# Design review: a minibinder for UPF0225 protein NIES30_14105

The target is the bacterial UPF0225 protein NIES30_14105, or possibly one domain of it. Its site combines a β-strand available for backbone pairing with neighbouring helices and loops.

Target sequence: MGIGATDGCPCGSGESFGGCCQPYLRGKVGAPTAEALMRSRYTAYHQGNIDYLIATHHPTQRYGGQRAAIGQSVAATTWLGLRVIATEAGQVADSKGIVEFIAYYADPRPGQVHERSRFVRQKQRWFYLDGDALPPVEPKRSDPCWCGSGQKYKACHGR

Starting design, an 86-residue minibinder: MKPASEYEKEFAKAIKERLPDKDFTVEVRKEGESIIFIARDEDTGGVAILEYRNGIIKQVFMADFTPGDYQKIIDSVREAIKKANQ

Backbone model:
Amino acid sequence: MGIGATDGCPCGSGESFGGCCQPYLRGKVGAPTAEALMRSRYTAYHQGNIDYLIATHHPTQRYGGQRAAIGQSVAATTWLGLRVIATEAGQVADSKGIVEFIAYYADPRPGQVHERSRFVRQKQRWFYLDGDALPPVEPKRSDPCWCGSGQKYKACHGR
Amino acid sequence: MKPASEYEKEFAKAIKERLPDKDFTVEVRKEGESIIFIARDEDTGGVAILEYRNGIIKQVFMADFTPGDYQKIIDSVREAIKKANQ
């Protein structure tokens, strides 16, 4: 059911869960960069950590019913992988940051979210603000598959 | 420069094609150089508001949609823009 601290982090960083997103999700420390926040929010969706998603969503963007909506999304969606494409600012000393990513899901058919997301740091805490919806990007056939299998896309989810 | 009604017609059509089992009310407004697309799922009360400006679709507001359904709404906005501008 859950993942252990020594398992690979769902966010695809290549680090263990305990060495990557778990401390942020447990509330031990805040994510220090926009990218760390983005990765931890992806992992929160993957694990159904609704409290974290609301707490890290900028207060001006929260709405009534958000908890129920996130719960419905988590129940309906299987998250398959994440690729961080680019970042602009968003480092430990910055107050604004941008993370472009592709998140892969099934519902029940495969799909992707390609977004250029904006983050802000206020009172020493990063928040997700909003983003631009970018067109889907097909992996090249010879690229490693986004699922983390180690297979080329053409031999895995690109068949 | 097409009227909002053309974008709205194409948006409604595109949503119906992609989400045929859902009951949507759609609206399109022009606000300056922006075209605002609004979709409301009448069964759940879910709302998506997307702004198209200068080739960019910005997520203004999204509530009560799965990622898959929200992506279909975004795809519907893209198609509506393409069709209306032809």
């Amino acid at each position: 059911m859950g993942i252990g601290a020594t398992d690979g982090c769902p966010c695809g960083s290549g680090e263990s869960f305990g060495g990557c997103c778990q401390p942020y999700l447990r509330g031990k420390v805040g994510a220090p960069t926009a990218e760390a926040l983005m990765r931890s929010r992806y992992t929160a969706y993957h694990q159904g950590n609704i409290d974290y998603l609301i707490a890290t969503h900028h207060p001006t963007q929260r709405y009534g019913g958000q908890r129920a909506a996130i719960g419905q999304s988590v129940a309906a969606t299987t998250w398959l992988g994440l690729r961080v494409i680019a970042t602009e600012a968003g480092q430990v000393a910055d107050s604004k940051g941008i993370v472009e990513f592709i998140a892969y899901y099934a519902d029940p058919r495969p799909g992707q979210v390609h977004e250029r997301s904006r983050f802000v740091r206020q009172k020493q805490r990063w928040f997700y603000l909003d983003g631009d919806a970018l067109p889907p990007v097909e992996p090249k056939r010879s690229d490693p598959c986004w699922c983390g299998s180690g297979q080329k896309y053409k031999a895995c989810h690109g068949r | 420069m097409k009227p909002a009604s053309e974008y709205e017609k194409e948006f409604a059509k595109a949503i119906k094609e992609r989400l045929p089992d859902k009951d949507f009310t759609v609206e399109v407004r022009k606000e300056g150089e922006s075209i605002i697309f609004i979709a409301r799922d009448e069964d759940t009360g879910g709302v998506a508001i997307l702004e198209y400006r200068n080739g960019i679709i910005k997520q203004v507001f999204m509530a009560d949609f799965t990622p898959g359904d929200y992506q279909k709404i975004i795809d519907s906005v893209r198609e509506a823009i393409k069709k209306a501008n032809q």

The binder's fourth strand pairs with the target through backbone hydrogen bonds from Ile57 to target Ala133 and from Gln59 to target Gly131. The following loop passes target Tyr63 and Ala69. In the binder's second helix, Pro67 rests against target Thr77, Trp79 and Tyr105, while Arg78 reaches the backbone of target Ala133 and Leu134.

All structures and binding outcomes here come from computation, not experiment. Each step modifies the template, meaning the best design so far, and is compared with it.

## Step 1: Ala63Trp

Binder Ala63, in the loop after the fourth strand, lies against target Tyr63. Replacing it with tryptophan reduces predicted binding. The model finds no reliable placement for the variant, perhaps because an indole needs much more room than a methyl group.

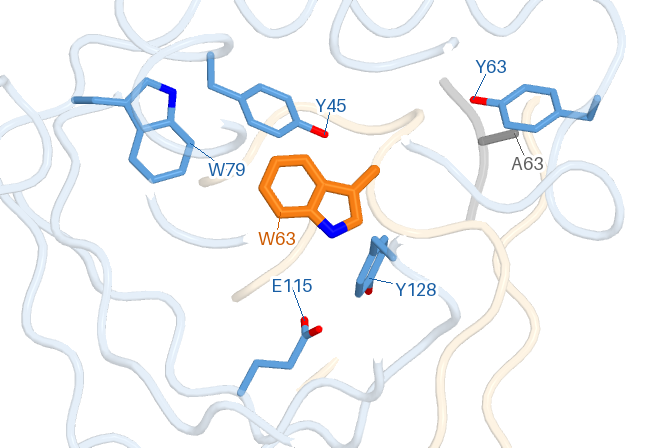
Ala63Trp laid onto the template's pose, with the old side chain gray, the new one orange, and target residues including Tyr45, Tyr63 and Trp79 blue. These views use one predicted model apiece and draw its polar contacts as dashes; the text goes by what most predictions agree on, which may be fewer bonds.

## Step 2: Phe61Trp

Phe61, on the binder's fourth strand, also contacts target Tyr63. Tryptophan here ranks lower, and its binding mode is uncertain. Both residues are aromatic, so ring size or shape may be what matters.

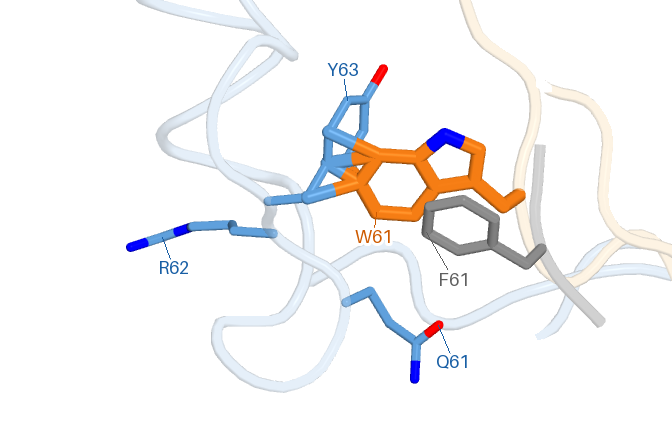
Phe61Trp beside target Gln61, Arg62 and Tyr63.

## Step 3: Ala63Ile

Isoleucine replaces binder Ala63, putting a branched hydrocarbon next to target Tyr63. The modelled interaction gets much weaker, with no dependable complex. Branching close to the backbone plausibly crowds the target or distorts the loop.

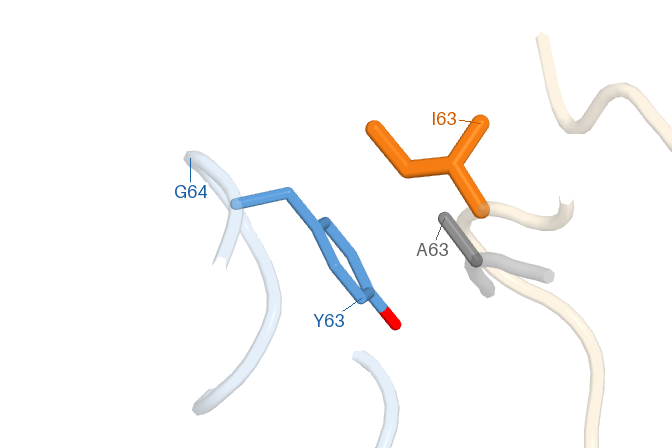
Ala63Ile with target Tyr63 and Gly64.

## Step 4: Thr66Leu

Thr66, in the binder's loop, hydrogen-bonds to target Asp107. Substituting leucine is predicted to be deleterious and leaves the binder's position unresolved. A likely cost is offering a bulkier, nonpolar group to a carboxylate that had a polar partner.

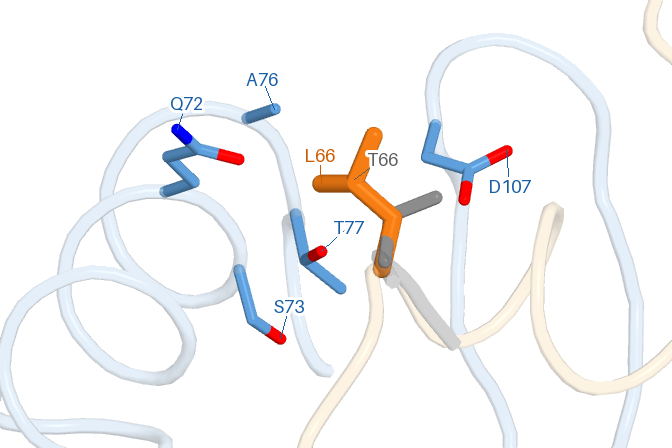
Thr66Leu near target Ser73, Thr77 and Asp107.

## Step 5: Gln59Pro and Thr66Ser

Binder Gln59, paired with the backbone of target Gly131, becomes proline, while binder Thr66, bonded to target Asp107, becomes serine. The variant ranks far lower and cannot be placed reliably. Proline is the likelier cause, since it lacks the amide hydrogen used in strand pairing whereas serine keeps a hydroxyl, but neither is tested alone.

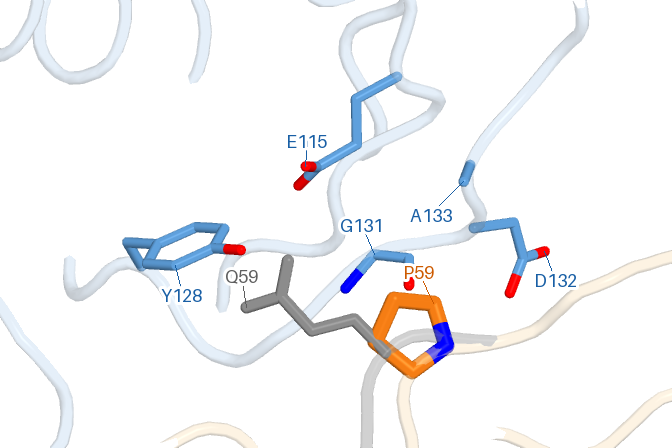
Gln59Pro with target Glu115, Gly131 and Ala133.

## Step 6: Gln71Glu and Ile74Met

In the binder's second helix, Gln71 grazes target Tyr105, Gln112 and Val113, and Ile74 sits against target Ala133. Changing them to glutamate and methionine, respectively, sharply reduces predicted binding. No trustworthy arrangement emerges, and the new charge, the altered packing or both could be responsible.

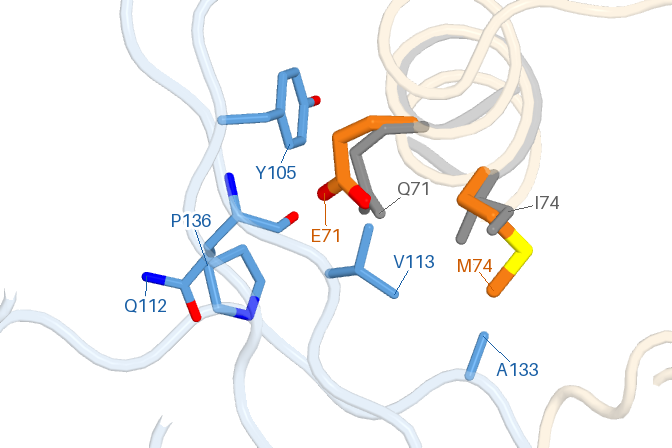
Gln71Glu and Ile74Met overlaid on the template's pose, with target Tyr105, Val113 and Ala133.

## Step 7: Ala63Met

Methionine offers a flexible, unbranched chain where binder Ala63 meets target Tyr63. By the model, this variant is less likely to bind, and its orientation is unclear. Taken with tryptophan and isoleucine, it suggests a size limit that flexibility does not overcome.

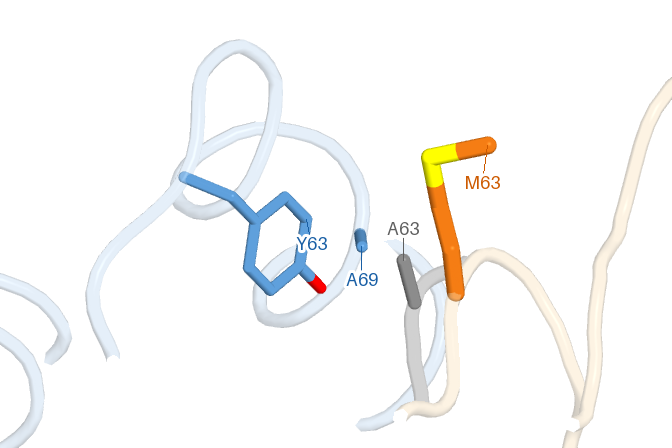
Ala63Met alongside target Tyr63 and Ala69.

## Step 8: Lys58Gly and Phe65Thr

Binder Lys58, a strand residue near the similarly charged target Arg118, becomes glycine. Binder Phe65, a loop residue that brushes target Ser73, becomes threonine. Together they are predicted to be strongly deleterious, giving no well-defined complex. Glycine may loosen the strand, or losing the aromatic ring may unsettle the loop; the effects cannot be separated.

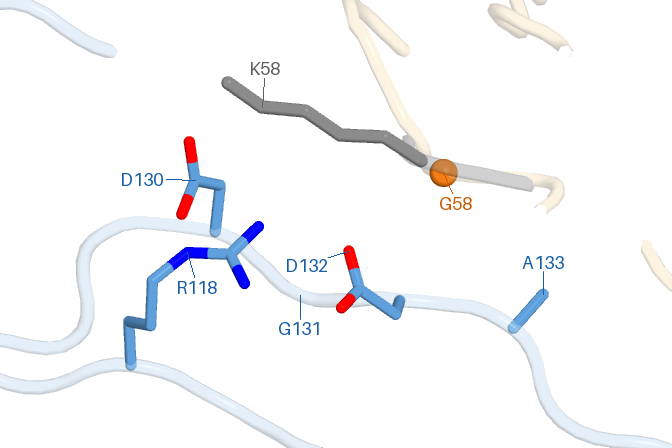
Lys58Gly superimposed on the template's pose, near target Arg118, Asp130 and Asp132.

## Step 9: Tyr70Ser

Tyr70, in the binder's second helix, has no persistent contact with the target. With serine in its place, predicted binding is greatly improved, and this variant becomes the template.

Ser70 makes no lasting target contact either, but binder Gln59 now lies against target Ala133, and binder Asp64 gains a hydrogen bond to target Tyr63. Contacts at position 70 do not explain the result. Removing the large ring may let the binder's helix, loop and strand settle into a better fit.

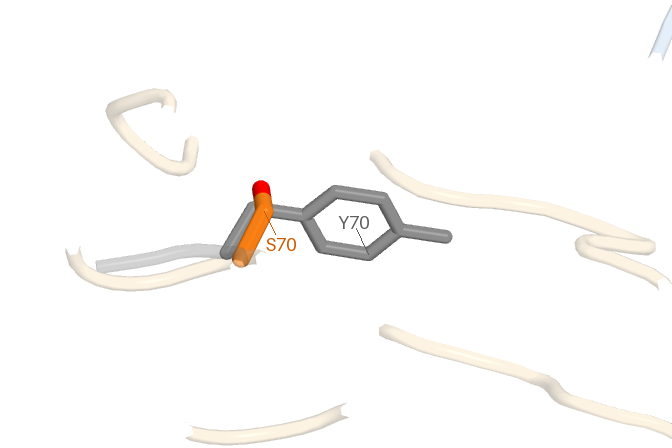
Tyr70Ser, with no target residue near enough to be drawn.

## Step 10: Gln71Gly

In the new template, binder Gln71 rests on target Tyr105 and Val113. Cutting it back to glycine makes the modelled interaction much weaker and the docking uncertain. Glycine removes the side chain and tends to destabilize helices, either of which could account for this.

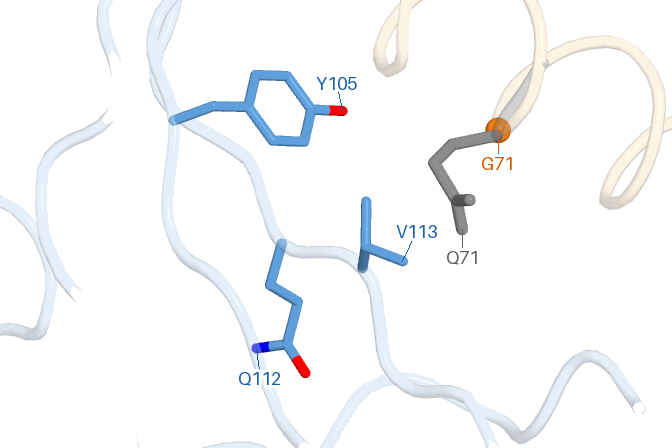
Gln71Gly facing target Tyr105, Gln112 and Val113.

## Step 11: Gln71Met

Methionine replaces binder Gln71 at the same patch of target Tyr105 and Val113. The variant ranks lower. Met71 still touches both residues, so the contacts offer no clear explanation; greater hydrophobicity alone does not appear to help.

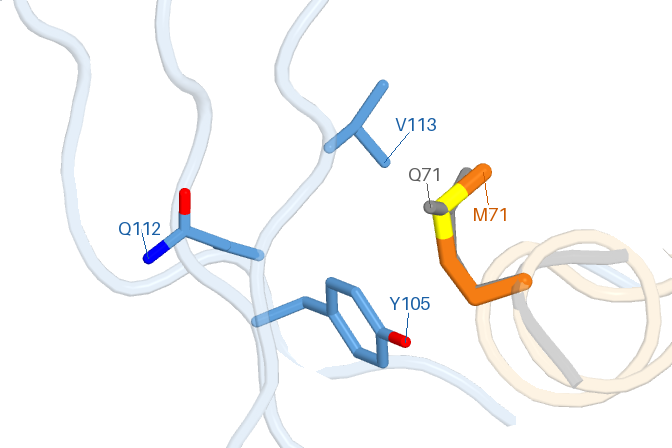
Gln71Met with target Tyr105, Gln112 and Val113.

## Step 12: Ala63Ser and Gln71Met

Binder Ala63, against target Tyr63, becomes serine, and binder Gln71, against target Tyr105 and Val113, again becomes methionine. The modelled interaction gets stronger, and both substitutions join Ser70 in the template.

Ser63 keeps the contact with target Tyr63, while Met71 only skims target Tyr105, Gln112 and Val113. Target Gln61 gains a hydrogen bond from the backbone of binder Val60 and packing from binder Phe61. Binder Asp64 bonds to target Gln66, although binder Thr66 loses its bond to target Asp107.

Because Gln71Met alone ranks lower, the gain points to Ala63Ser, at least when Met71 is present. Serine may be small enough to fit while shifting the loop toward these new partners.

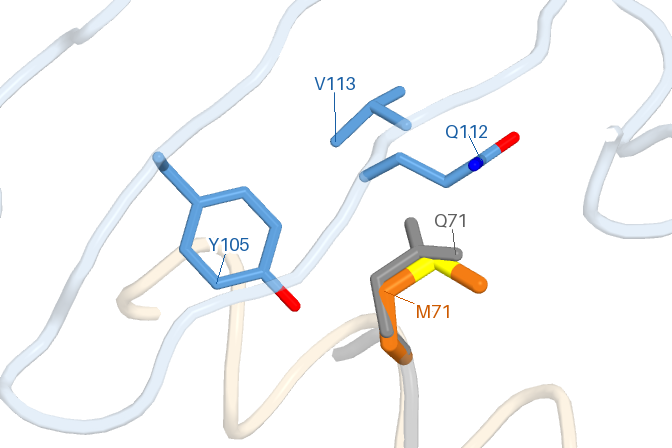
Gln71Met in the double variant, beside target Tyr105, Gln112 and Val113.

## Step 13: Gln59Leu

Binder Gln59 now hydrogen-bonds to target Glu115, besides pairing with target Gly131 and touching target Ala133. Leucine here greatly reduces predicted binding, and no convincing complex results. Its backbone can still pair, so the loss probably reflects a side chain unable to bond to the glutamate.

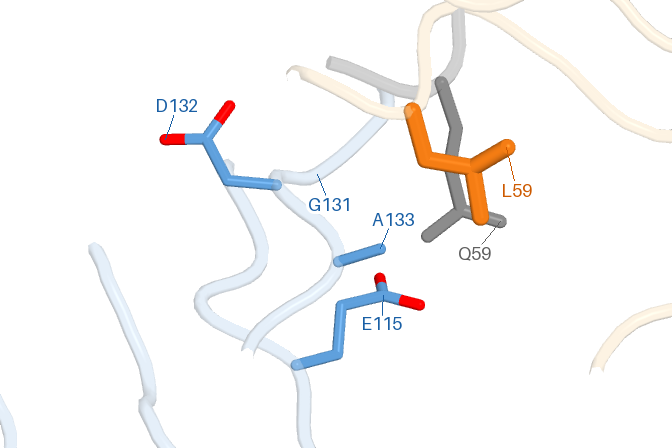
Gln59Leu laid onto the template's pose, with target Glu115, Gly131 and Ala133.

## Step 14: Lys58His and Ser63Tyr

Histidine replaces binder Lys58, which lies along target Arg118 and forms a salt bridge with target Asp130. Tyrosine replaces binder Ser63, next to target Tyr63. The model rates this variant far less likely to bind and cannot settle its position. A large residue at binder position 63 fits the earlier pattern, but the shorter, mostly neutral histidine could also forfeit the salt bridge.

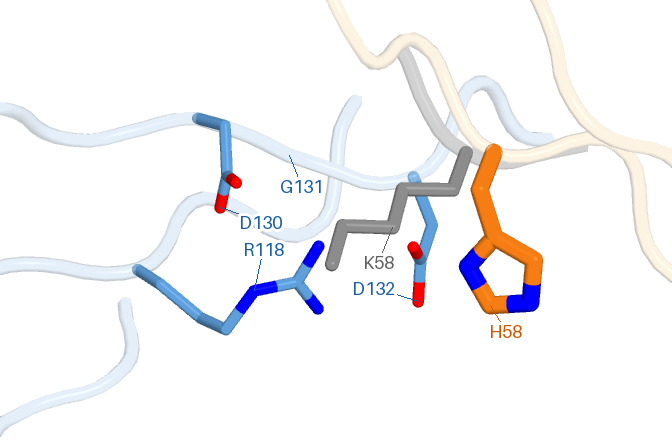
Lys58His overlaid on the template's pose, beside target Arg118 and Asp130.

## Step 15: Gln59Arg

Arginine brings a positive charge to where binder Gln59 bonds to target Glu115. The substitution is predicted to be strongly deleterious.

Arg59 forms a salt bridge with target Glu115, bonds to target Tyr128 and keeps the pairing with target Gly131. However, binder Val60 and Phe65 lose their backbone hydrogen bonds to target Gln61 and Ser73, respectively, and binder Asp64 loses its packing against target Tyr63. Accommodating the longer side chain seems to displace the rest of the interface.

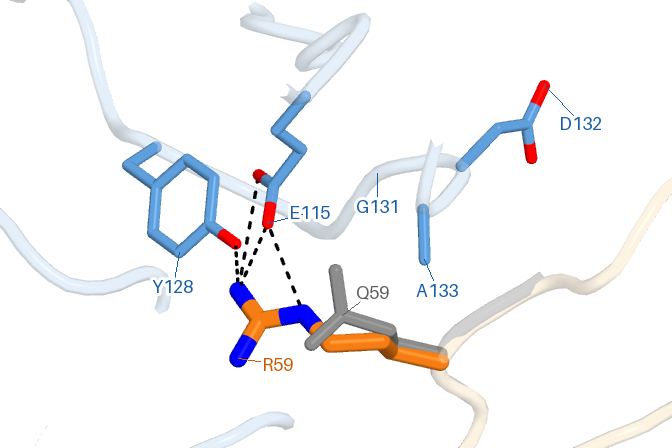
Gln59Arg among target Glu115, Tyr128 and Gly131.

## Step 16: Phe61Ser

Binder Phe61, whose ring lies against target Gln61 and Tyr63, becomes serine. The design ranks far lower. Ser61 holds no consistent target contact, and the neighbouring Val60 backbone loses its bond to target Gln61. The ring probably both supplies packing and steadies this part of the strand.

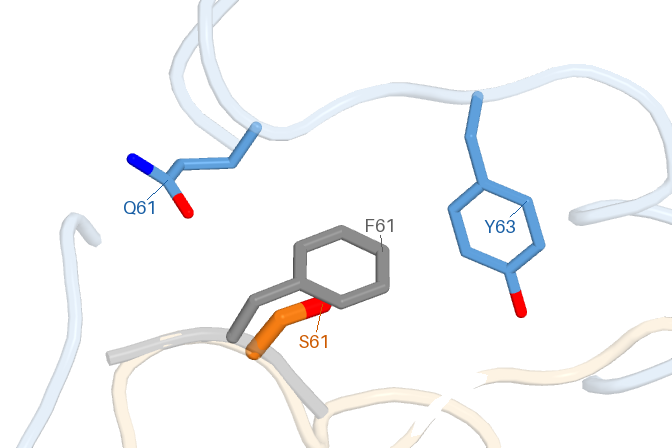
Phe61Ser with target Gln61 and Tyr63.

## Step 17: Ile74Glu

Glutamate replaces binder Ile74, the helix residue resting on target Ala133. Predicted binding is markedly reduced, and the model gives no reliable bound structure. A carboxylate is presumably costly to bury against a nonpolar methyl group.

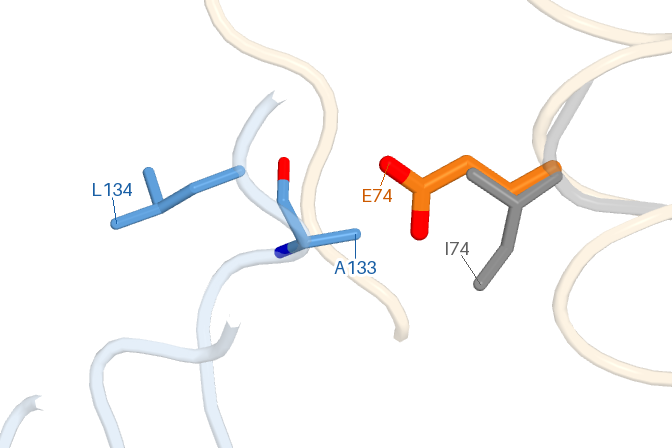
Ile74Glu superimposed on the template's pose, near target Ala133 and Leu134.

## The final design: Ala63Ser, Tyr70Ser and Gln71Met

The best design is the template from step 12. It ranks far higher than the starting design, and its interface is predicted with confidence.

Final sequence: MKPASEYEKEFAKAIKERLPDKDFTVEVRKEGESIIFIARDEDTGGVAILEYRNGIIKQVFMSDFTPGDSMKIIDSVREAIKKANQ

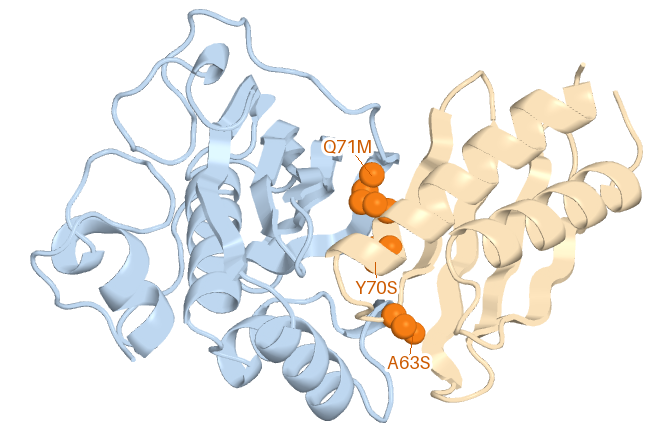
The whole final complex, with the target pale blue, the binder pale orange, and the Ala63Ser, Tyr70Ser and Gln71Met side chains as orange spheres.

## What this target wants from a binder

The predictions favor a binder strand that pairs with target Gly131 and Ala133. Along it, position 59 prefers glutamine, which bonds to target Glu115, over leucine or arginine. Position 61 prefers phenylalanine, against target Gln61 and Tyr63, over the larger tryptophan or smaller serine. Binder Lys58 bridges to target Asp130 and looks worth keeping, although it is only ever changed alongside another residue.

In the binder's loop, the model favors a small residue at 63, with Asp64 bonding to target Tyr63 and Gln66. In the helix, it favors serine over tyrosine at 70, despite the lack of steady target contact, and nonpolar isoleucine at 74. Met71 is supported only together with Ser63. Binder Pro67 against target Trp79 and Tyr105, Gly68 bonded to target Asp107, and Arg78 bonded to the target backbone all persist, but, like Asp64, are never varied.

The predictions argue against bulk at binder position 63, leucine at 66, glycine at 71 and a negative charge at 74. Less directly, they disfavor proline or glycine in the pairing strand. They also caution against gaining one attractive contact at the expense of the fit across the strand and loop.